Side-chain replacements in a nanobody against an archaeal four-helix bundle protein

The site on this archaeal four-helix bundle protein posed a mixed chemical problem. Leucine, methionine and phenylalanine side chains lay among lysines, glutamines and accessible backbone groups, so a binder had to cover nonpolar surface while accommodating its charged and polar neighbors.

Target sequence: MQDFKKLKVWQESRELVKEIYKITEKFPMNEQYGITSQMRRAVTSISANIAEGCGKATQKEFRRFLVIANGSNKEVENFLIISNDLGYVNGVQLGEISQRYEKIGKMLTSLIKKLR

Starting nanobody sequence: EVQLVESGGGLVQPGGSLRLSCAASDYFFLDYDMGWYRQAPGKGREFVAAIDFFGKTKYADSVKGRFTISRDNSKNTVYLQMNSLRAEDTAVYYCAAIDIYDDDKIYWGQGTQVTVSS

Here is the predicted structure of the unmutated complex.
């Protein structure tokens, strides 16, 4: 089993969690159980699945959790775009956060491919 | 950027053994697949053995059954146990670290000389 804290992709996902929690603090109260909740669930799922995958005995199981993490990363992208459409996140904020989830997506895709 | 330092080379008789070590200076050692390559005088650098961060190994046909690669992630170190050495194993042995997110990012050590001679 591997120490997930020593993987750069986990560290990047940890930073994305912080960014999403910070930006959603400003979302309207009526989204508390709506898009705010869904974004926070999705972003924490990225780091959680990377960490859970590191606890698995086989490379195949590790890869499976990375695929789930990558799906959650795509959910975060989706929710951020929608949040921008609704006016909760401006274009500058979206541009800044997008660099992180795009980097995570590239890292996960490359690692998933290597682990086939 | 990871720094790699090999050690354990030397002069050994045919049939003898050596153990090479490669120490990595990077907290994120898990972010690398590790390998050993060798270069004999007048020849190109050739693959010897690799070990991914999960512990899966690959070997060149010429060394299978004689060489064993291993890694100790707690010490940021990769090893090459070389048994039943032959004159044809004489070369400079290089440690390599390959970024698990980008195969184009390869880092090399300075190399350690292995000489198999009577």

All structures and binding outcomes were computed from models of the complex, not measured. Residues were numbered sequentially along each chain, without an antibody numbering scheme. Each mutant was compared with its parent, the best design up to that point.

When F28L was introduced into the starting nanobody, predicted binding declined. In CDR1, Phe28 had rested against target Lys6, Leu7, Lys8 and Gln11, whereas leucine reached only Lys6. The smaller side chain probably could not span this stretch.

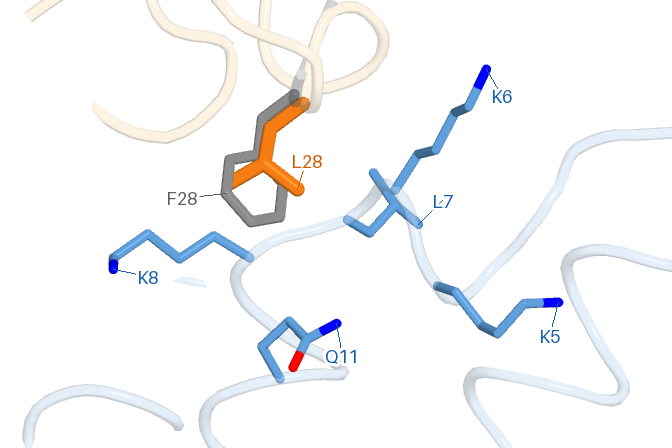
F28L near target Lys6, Leu7, Lys8 and Gln11, with the old side chain gray, the new one orange and target residues blue. In every panel, a dashed line is a polar contact in that particular model; the text goes by what most predictions agree on, which may be fewer bonds.

Given Y101N, modeled binding dropped. Tyr101 in CDR3 had covered target Val9, Met107 and Leu111, hydrogen-bonded to the Val9 backbone, and bonded to Ser110 through its own backbone. Asparagine retained only the Met107 contact, and the salt bridge from binder Asp103 to target Lys114 also disappeared.

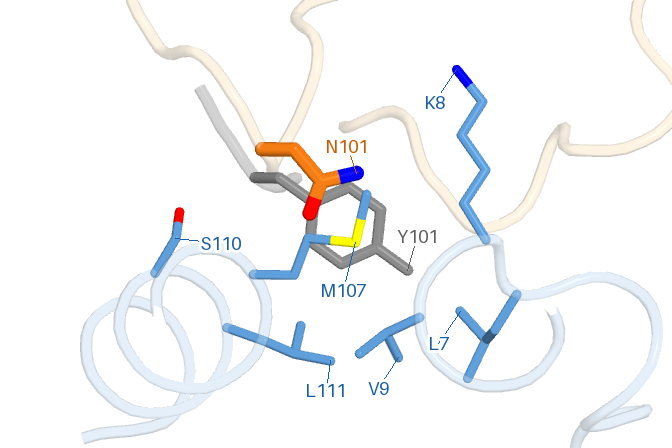
Y101N beside target Val9, Met107, Ser110 and Leu111.

For the mutant carrying D31E, predicted association was disfavored relative to the parent. Like Asp31, the longer CDR1 glutamate touched target Lys8 and hydrogen-bonded to its backbone. It also added a Lys8 salt bridge and a Leu7 contact, so the contacts did not explain the decline.

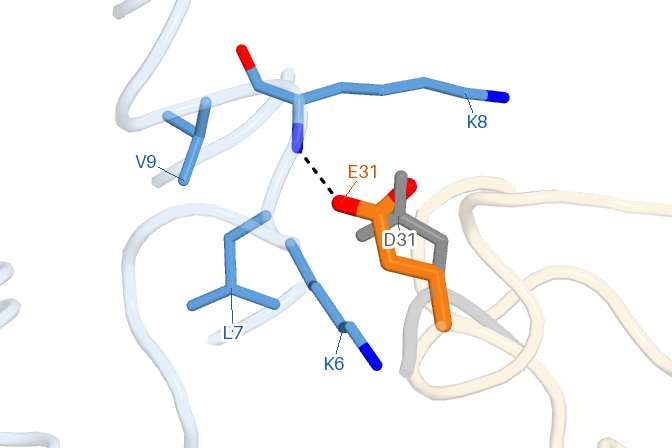
D31E with target Leu7 and Lys8.

Y101Q was tried, and binding fell sharply in the model. Glutamine touched only target Met107, suggesting that a flexible amide could not stand in for the tyrosine ring. Framework Asn73 and Asn76 gained hydrogen bonds to target Lys6, but binder Phe53 lost its bond to target Gln2, and Asp103 its salt bridge.

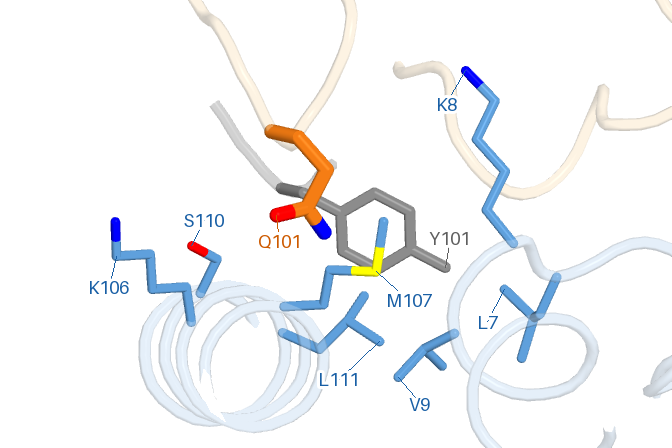
Y101Q among target Val9, Met107, Ser110 and Leu111.

Where F28Y and Y101L were made together, predicted affinity fell steeply. The model could not place the nanobody reliably, leaving the new contacts unknown. Removing the ring and hydroxyl of binder Tyr101 was a plausible cause, although the two replacements could not be separated.

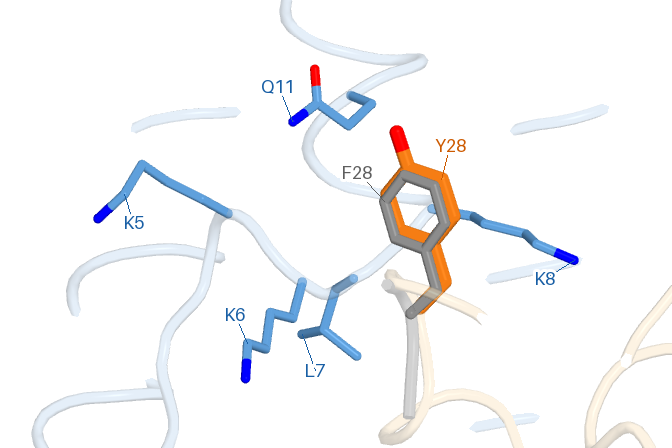
F28Y near target Lys6, Leu7, Lys8 and Gln11.

When Y27W and F54Y were introduced, modeled binding declined. CDR1 Trp27 met target Lys6, as tyrosine had. In CDR2, Tyr54 kept the contacts of Phe54 with target Thr58, Gln59 and Phe62, exchanged Ala57 for Gln2, and hydrogen-bonded to the backbone of target Lys56. These changes offered no clear reason for the loss.

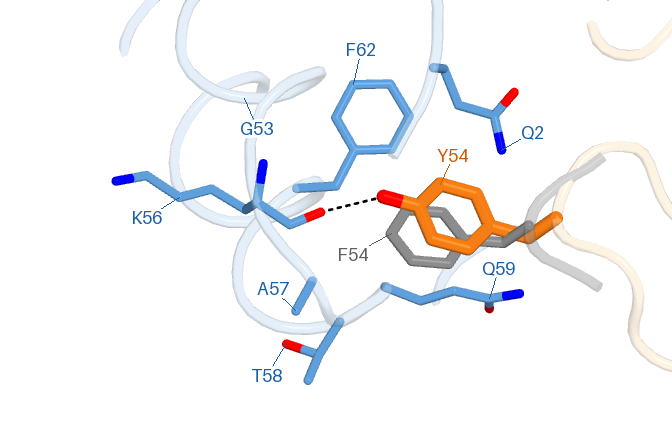
F54Y with target Gln2, Lys56, Thr58, Gln59 and Phe62.

Given Y27R and D33S, predicted binding dropped substantially. Arg27 only grazed target Lys6, and Ser33 made no lasting contact where CDR1 Asp33 had formed a salt bridge with target Lys114. Both replacements made the binder more positive, which may have suited this lysine-rich site poorly.

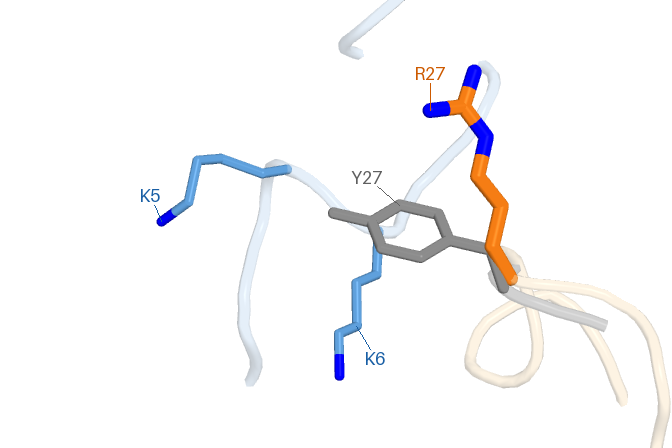
Y27R next to target Lys5 and Lys6.

For the mutant carrying Y27F and I100R, computed association was strongly disfavored. Phe27 preserved the contact with target Lys6. CDR3 Ile100 had lain against target Leu111 and Lys114; arginine kept Leu111 and made backbone hydrogen bonds to Ser110 and Lys114, but the binder's Asp33 salt bridge was lost. A positive charge beside Lys114 may have contributed.

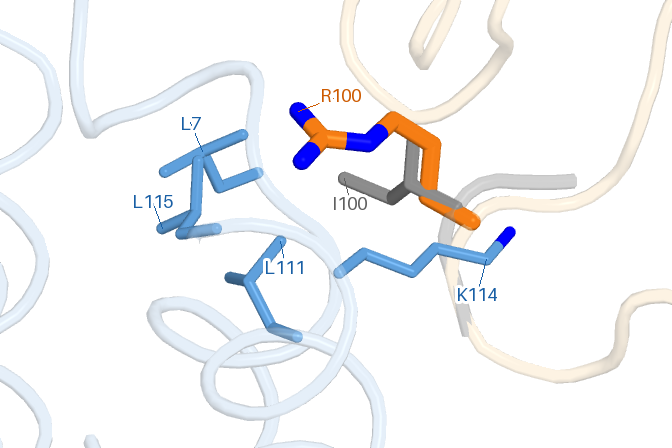
I100R beside target Leu111, Lys114 and Leu115.

F53E and F54L were tried together, and modeled binding dropped sharply, with no dependable arrangement of the complex. In CDR2, Phe53 had covered target Phe62, Leu111 and Leu115, and Phe54 had also met Phe62. A carboxylate on that nonpolar patch was probably costly, though its effect was not isolated.

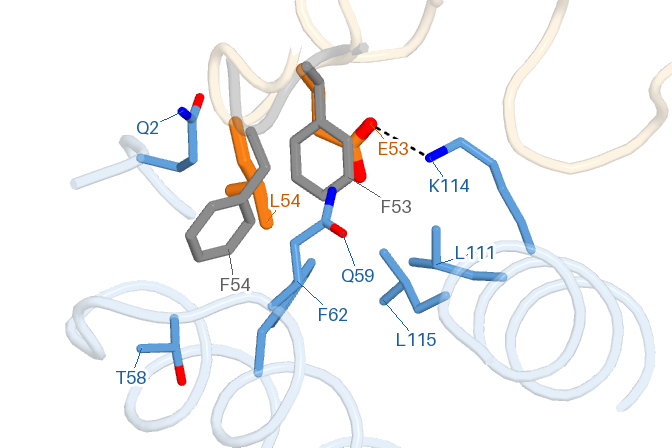
F53E and F54L near target Gln59, Phe62, Leu111 and Leu115.

Where Y27W and Y101W were made, predicted affinity fell markedly, and the binder's placement became uncertain. Tryptophan might have fitted poorly where Tyr101 had sat among target Val9, Met107 and Leu111, but Y27W had also appeared in an earlier unfavorable pair.

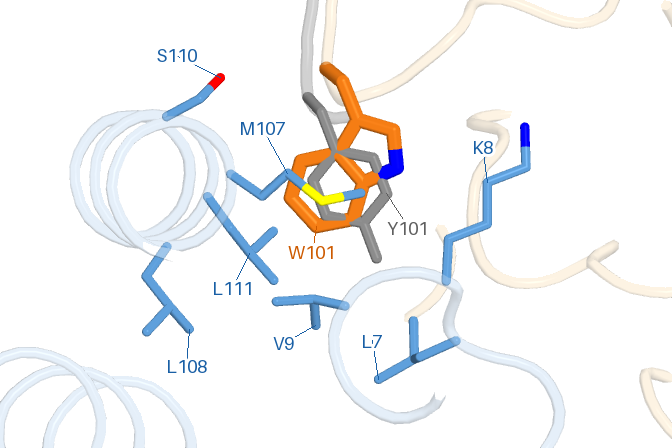
Y101W among target Val9, Met107, Ser110 and Leu111.

When D31N was introduced, predicted binding improved, and this mutant became the parent. Asn31 retained the contact and backbone hydrogen bond with target Lys8, while adding a Leu7 contact and a bond to the Lys6 backbone. Unlike aspartate or glutamate, an amide can donate hydrogen bonds to backbone carbonyls, which probably explained the gain. It came despite the loss of the binder's Asp103 salt bridge and the contact of Phe54 with target Ala57.

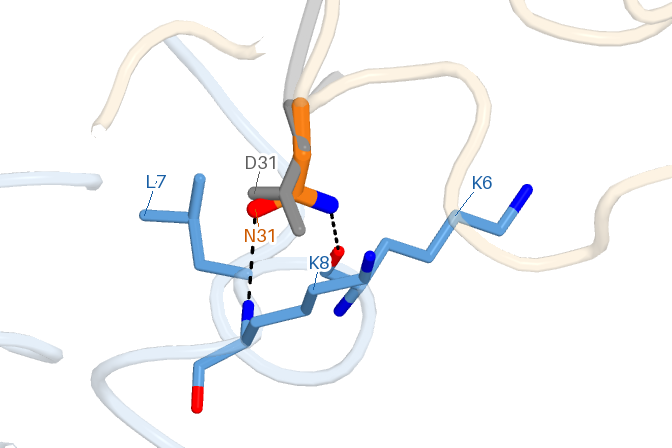
D31N with target Lys6, Leu7 and Lys8.

Given L30F and Y101N, modeled binding dropped far below that of the new parent, and no reliable complex emerged. CDR1 Leu30 had nestled against target Gln2, Lys6 and Leu7. Because Y101N had already been unfavorable alone, the effect of a ring at position 30 remained unresolved.

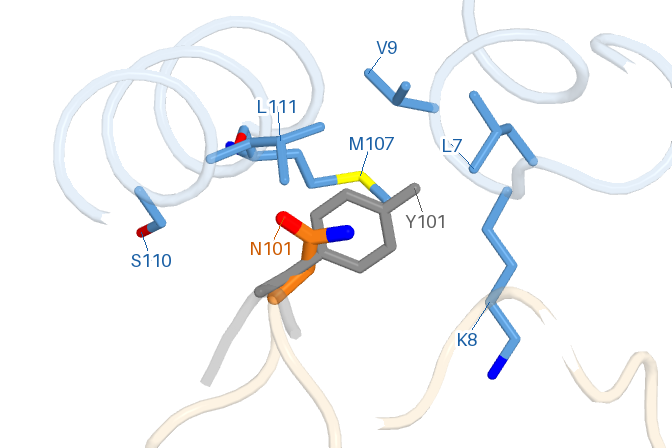
Y101N laid onto the parent's pose, near target Val9, Met107, Ser110 and Leu111.

For the mutant carrying Y101H, predicted association was strongly disfavored, again without a trustworthy binding geometry. The smaller, more polar ring presumably could not both cover target Lys8, Val9, Met107 and Leu111 and reach the Val9 backbone, as Tyr101 did in this parent.

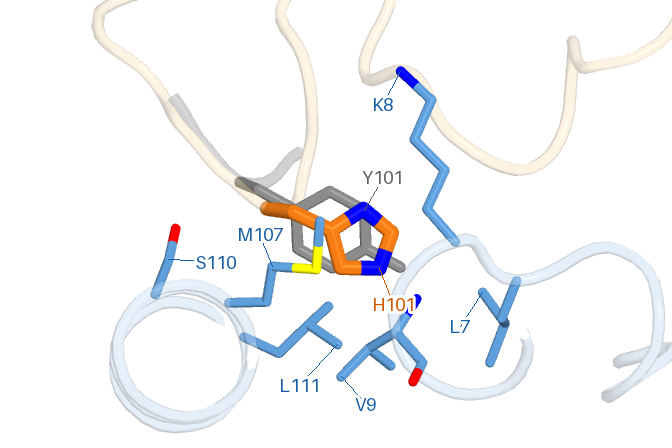
Y101H beside target Lys8, Val9, Met107 and Leu111.

F28W and F54T were tried together; binding rose in the model, and both were carried forward alongside D31N. Trp28 met target Lys6, Lys8 and Gln11, as Phe28 had in the parent. Thr54 kept target Gln59 and Phe62, exchanged Thr58 for Gln2, and hydrogen-bonded to Gln59. Binder Asp52 and Lys56 also engaged Gln59, and Phe53 reached target Leu7, while Tyr27 left target Lys6. The smaller threonine may have let CDR2 settle closer, but neither replacement could be credited alone.

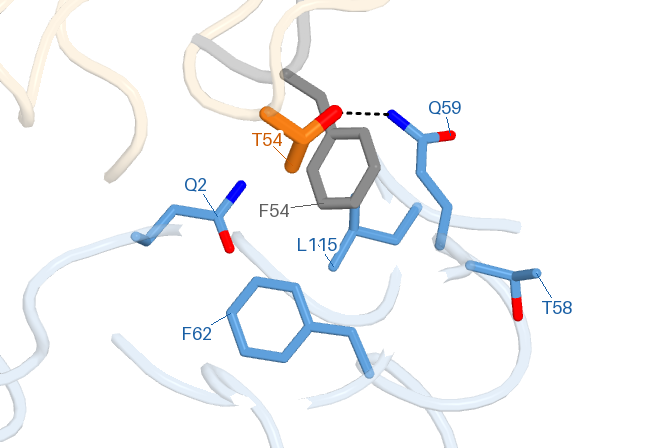
F54T with target Gln2, Thr58, Gln59 and Phe62.

Where L30A and F53Y were made in this parent, predicted affinity fell steeply and the nanobody shifted. Ala30 lost the leucine's hold on target Gln2, Lys6 and Leu7. Tyr53 retained target Leu111 and Lys114 but left Leu7, Phe62 and Leu115, and binder Asn31, Asp52 and Thr54 also lost contacts. Either lost bulk or a hydroxyl on nonpolar surface could have been responsible.

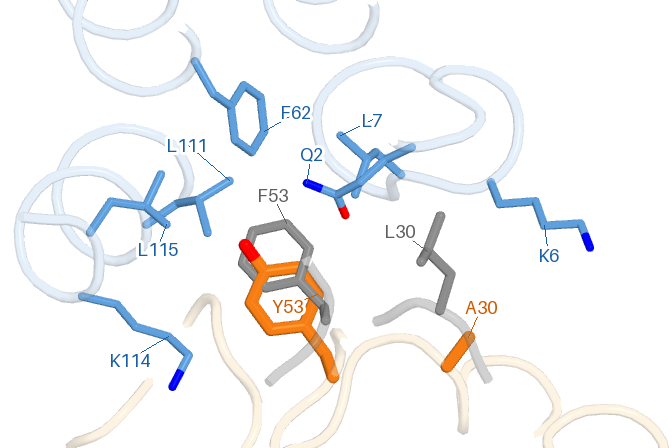
L30A and F53Y near target Gln2, Lys6, Leu7, Phe62, Leu111 and Leu115.

When D52S and Y101L were introduced, modeled binding declined greatly, and the complex could not be positioned with confidence. The pair removed two sets of hydrogen-bonding groups: the CDR2 carboxylate that met target Gln59, and the tyrosine side chain that now reached the backbone of both target Lys8 and Val9.

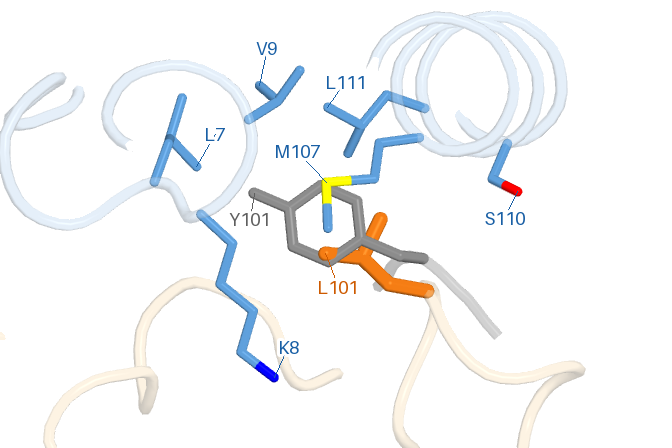
Y101L among target Lys8, Val9, Met107 and Leu111.

Given D52S and Y101F, predicted binding dropped heavily. Ser52 made no persistent contact, and binder Phe53 and Thr54 lost some of theirs. Phe101 retained target Val9, Met107, Leu111 and the bond to Ser110, but lost the Lys8 contact and both bonds to the Lys8–Val9 backbone. This suggested a role for the tyrosine hydroxyl, although its loss could not be separated from D52S.

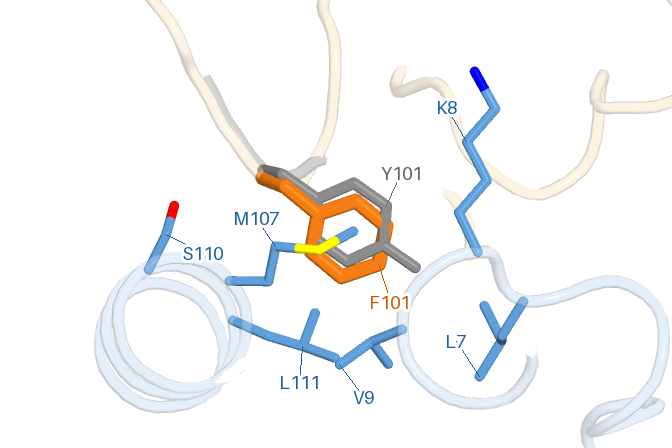
Y101F beside target Lys8, Val9, Met107, Ser110 and Leu111.

For the mutant carrying I100T, computed association was strongly disfavored. Threonine kept target Lys114 but lost Leu111, probably because it was shorter and more polar than isoleucine. Binder Leu30, Phe53 and Lys56 each lost a contact, although Tyr27 regained target Lys6.

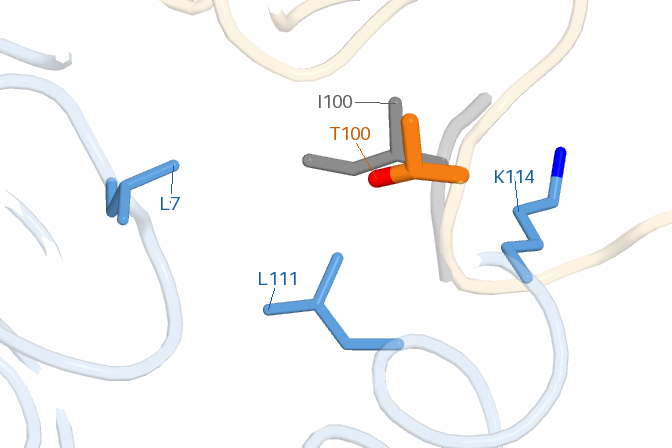
I100T with target Leu7, Leu111 and Lys114.

The best design overall carried F28W, D31N and F54T. Its interface was modeled with confidence, and its predicted binding was far better than that of the starting nanobody.

Final nanobody sequence: EVQLVESGGGLVQPGGSLRLSCAASDYWFLNYDMGWYRQAPGKGREFVAAIDFTGKTKYADSVKGRFTISRDNSKNTVYLQMNSLRAEDTAVYYCAAIDIYDDDKIYWGQGTQVTVSS

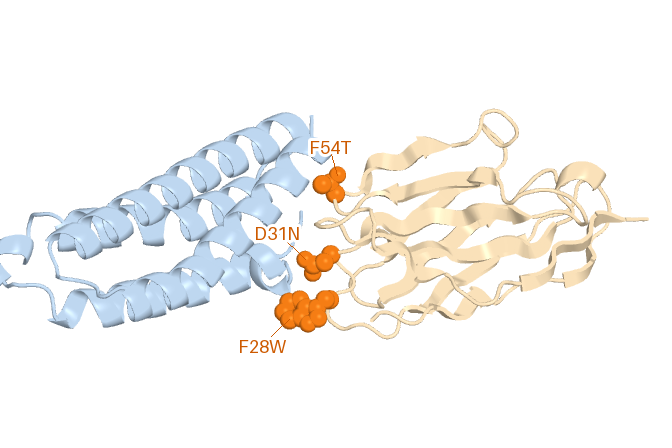
The final complex, with the target pale blue, the binder pale orange and side chains that differ from the start as orange spheres.

The predictions favored a binder that covered the target's nonpolar surface while hydrogen-bonding to its backbone from Lys6 to Val9. Single replacements gave the clearest support for tyrosine at binder position 101, combining a ring with a hydroxyl; nonpolar isoleucine at 100, against target Leu111; a neutral amide at 31; and an aromatic ring over leucine at 28. Paired replacements less directly supported Leu30 by target Leu7, Phe53 over target Phe62, Leu111 and Leu115, Asp33 opposite target Lys114, and Asp52 with a small polar Thr54 around target Gln59. The models argued against smaller polar residues at 100 or 101 and, more tentatively, against added positive charge near the target's lysines or polar groups at 53. An extra salt bridge or hydrogen bond did not by itself ensure better predicted binding.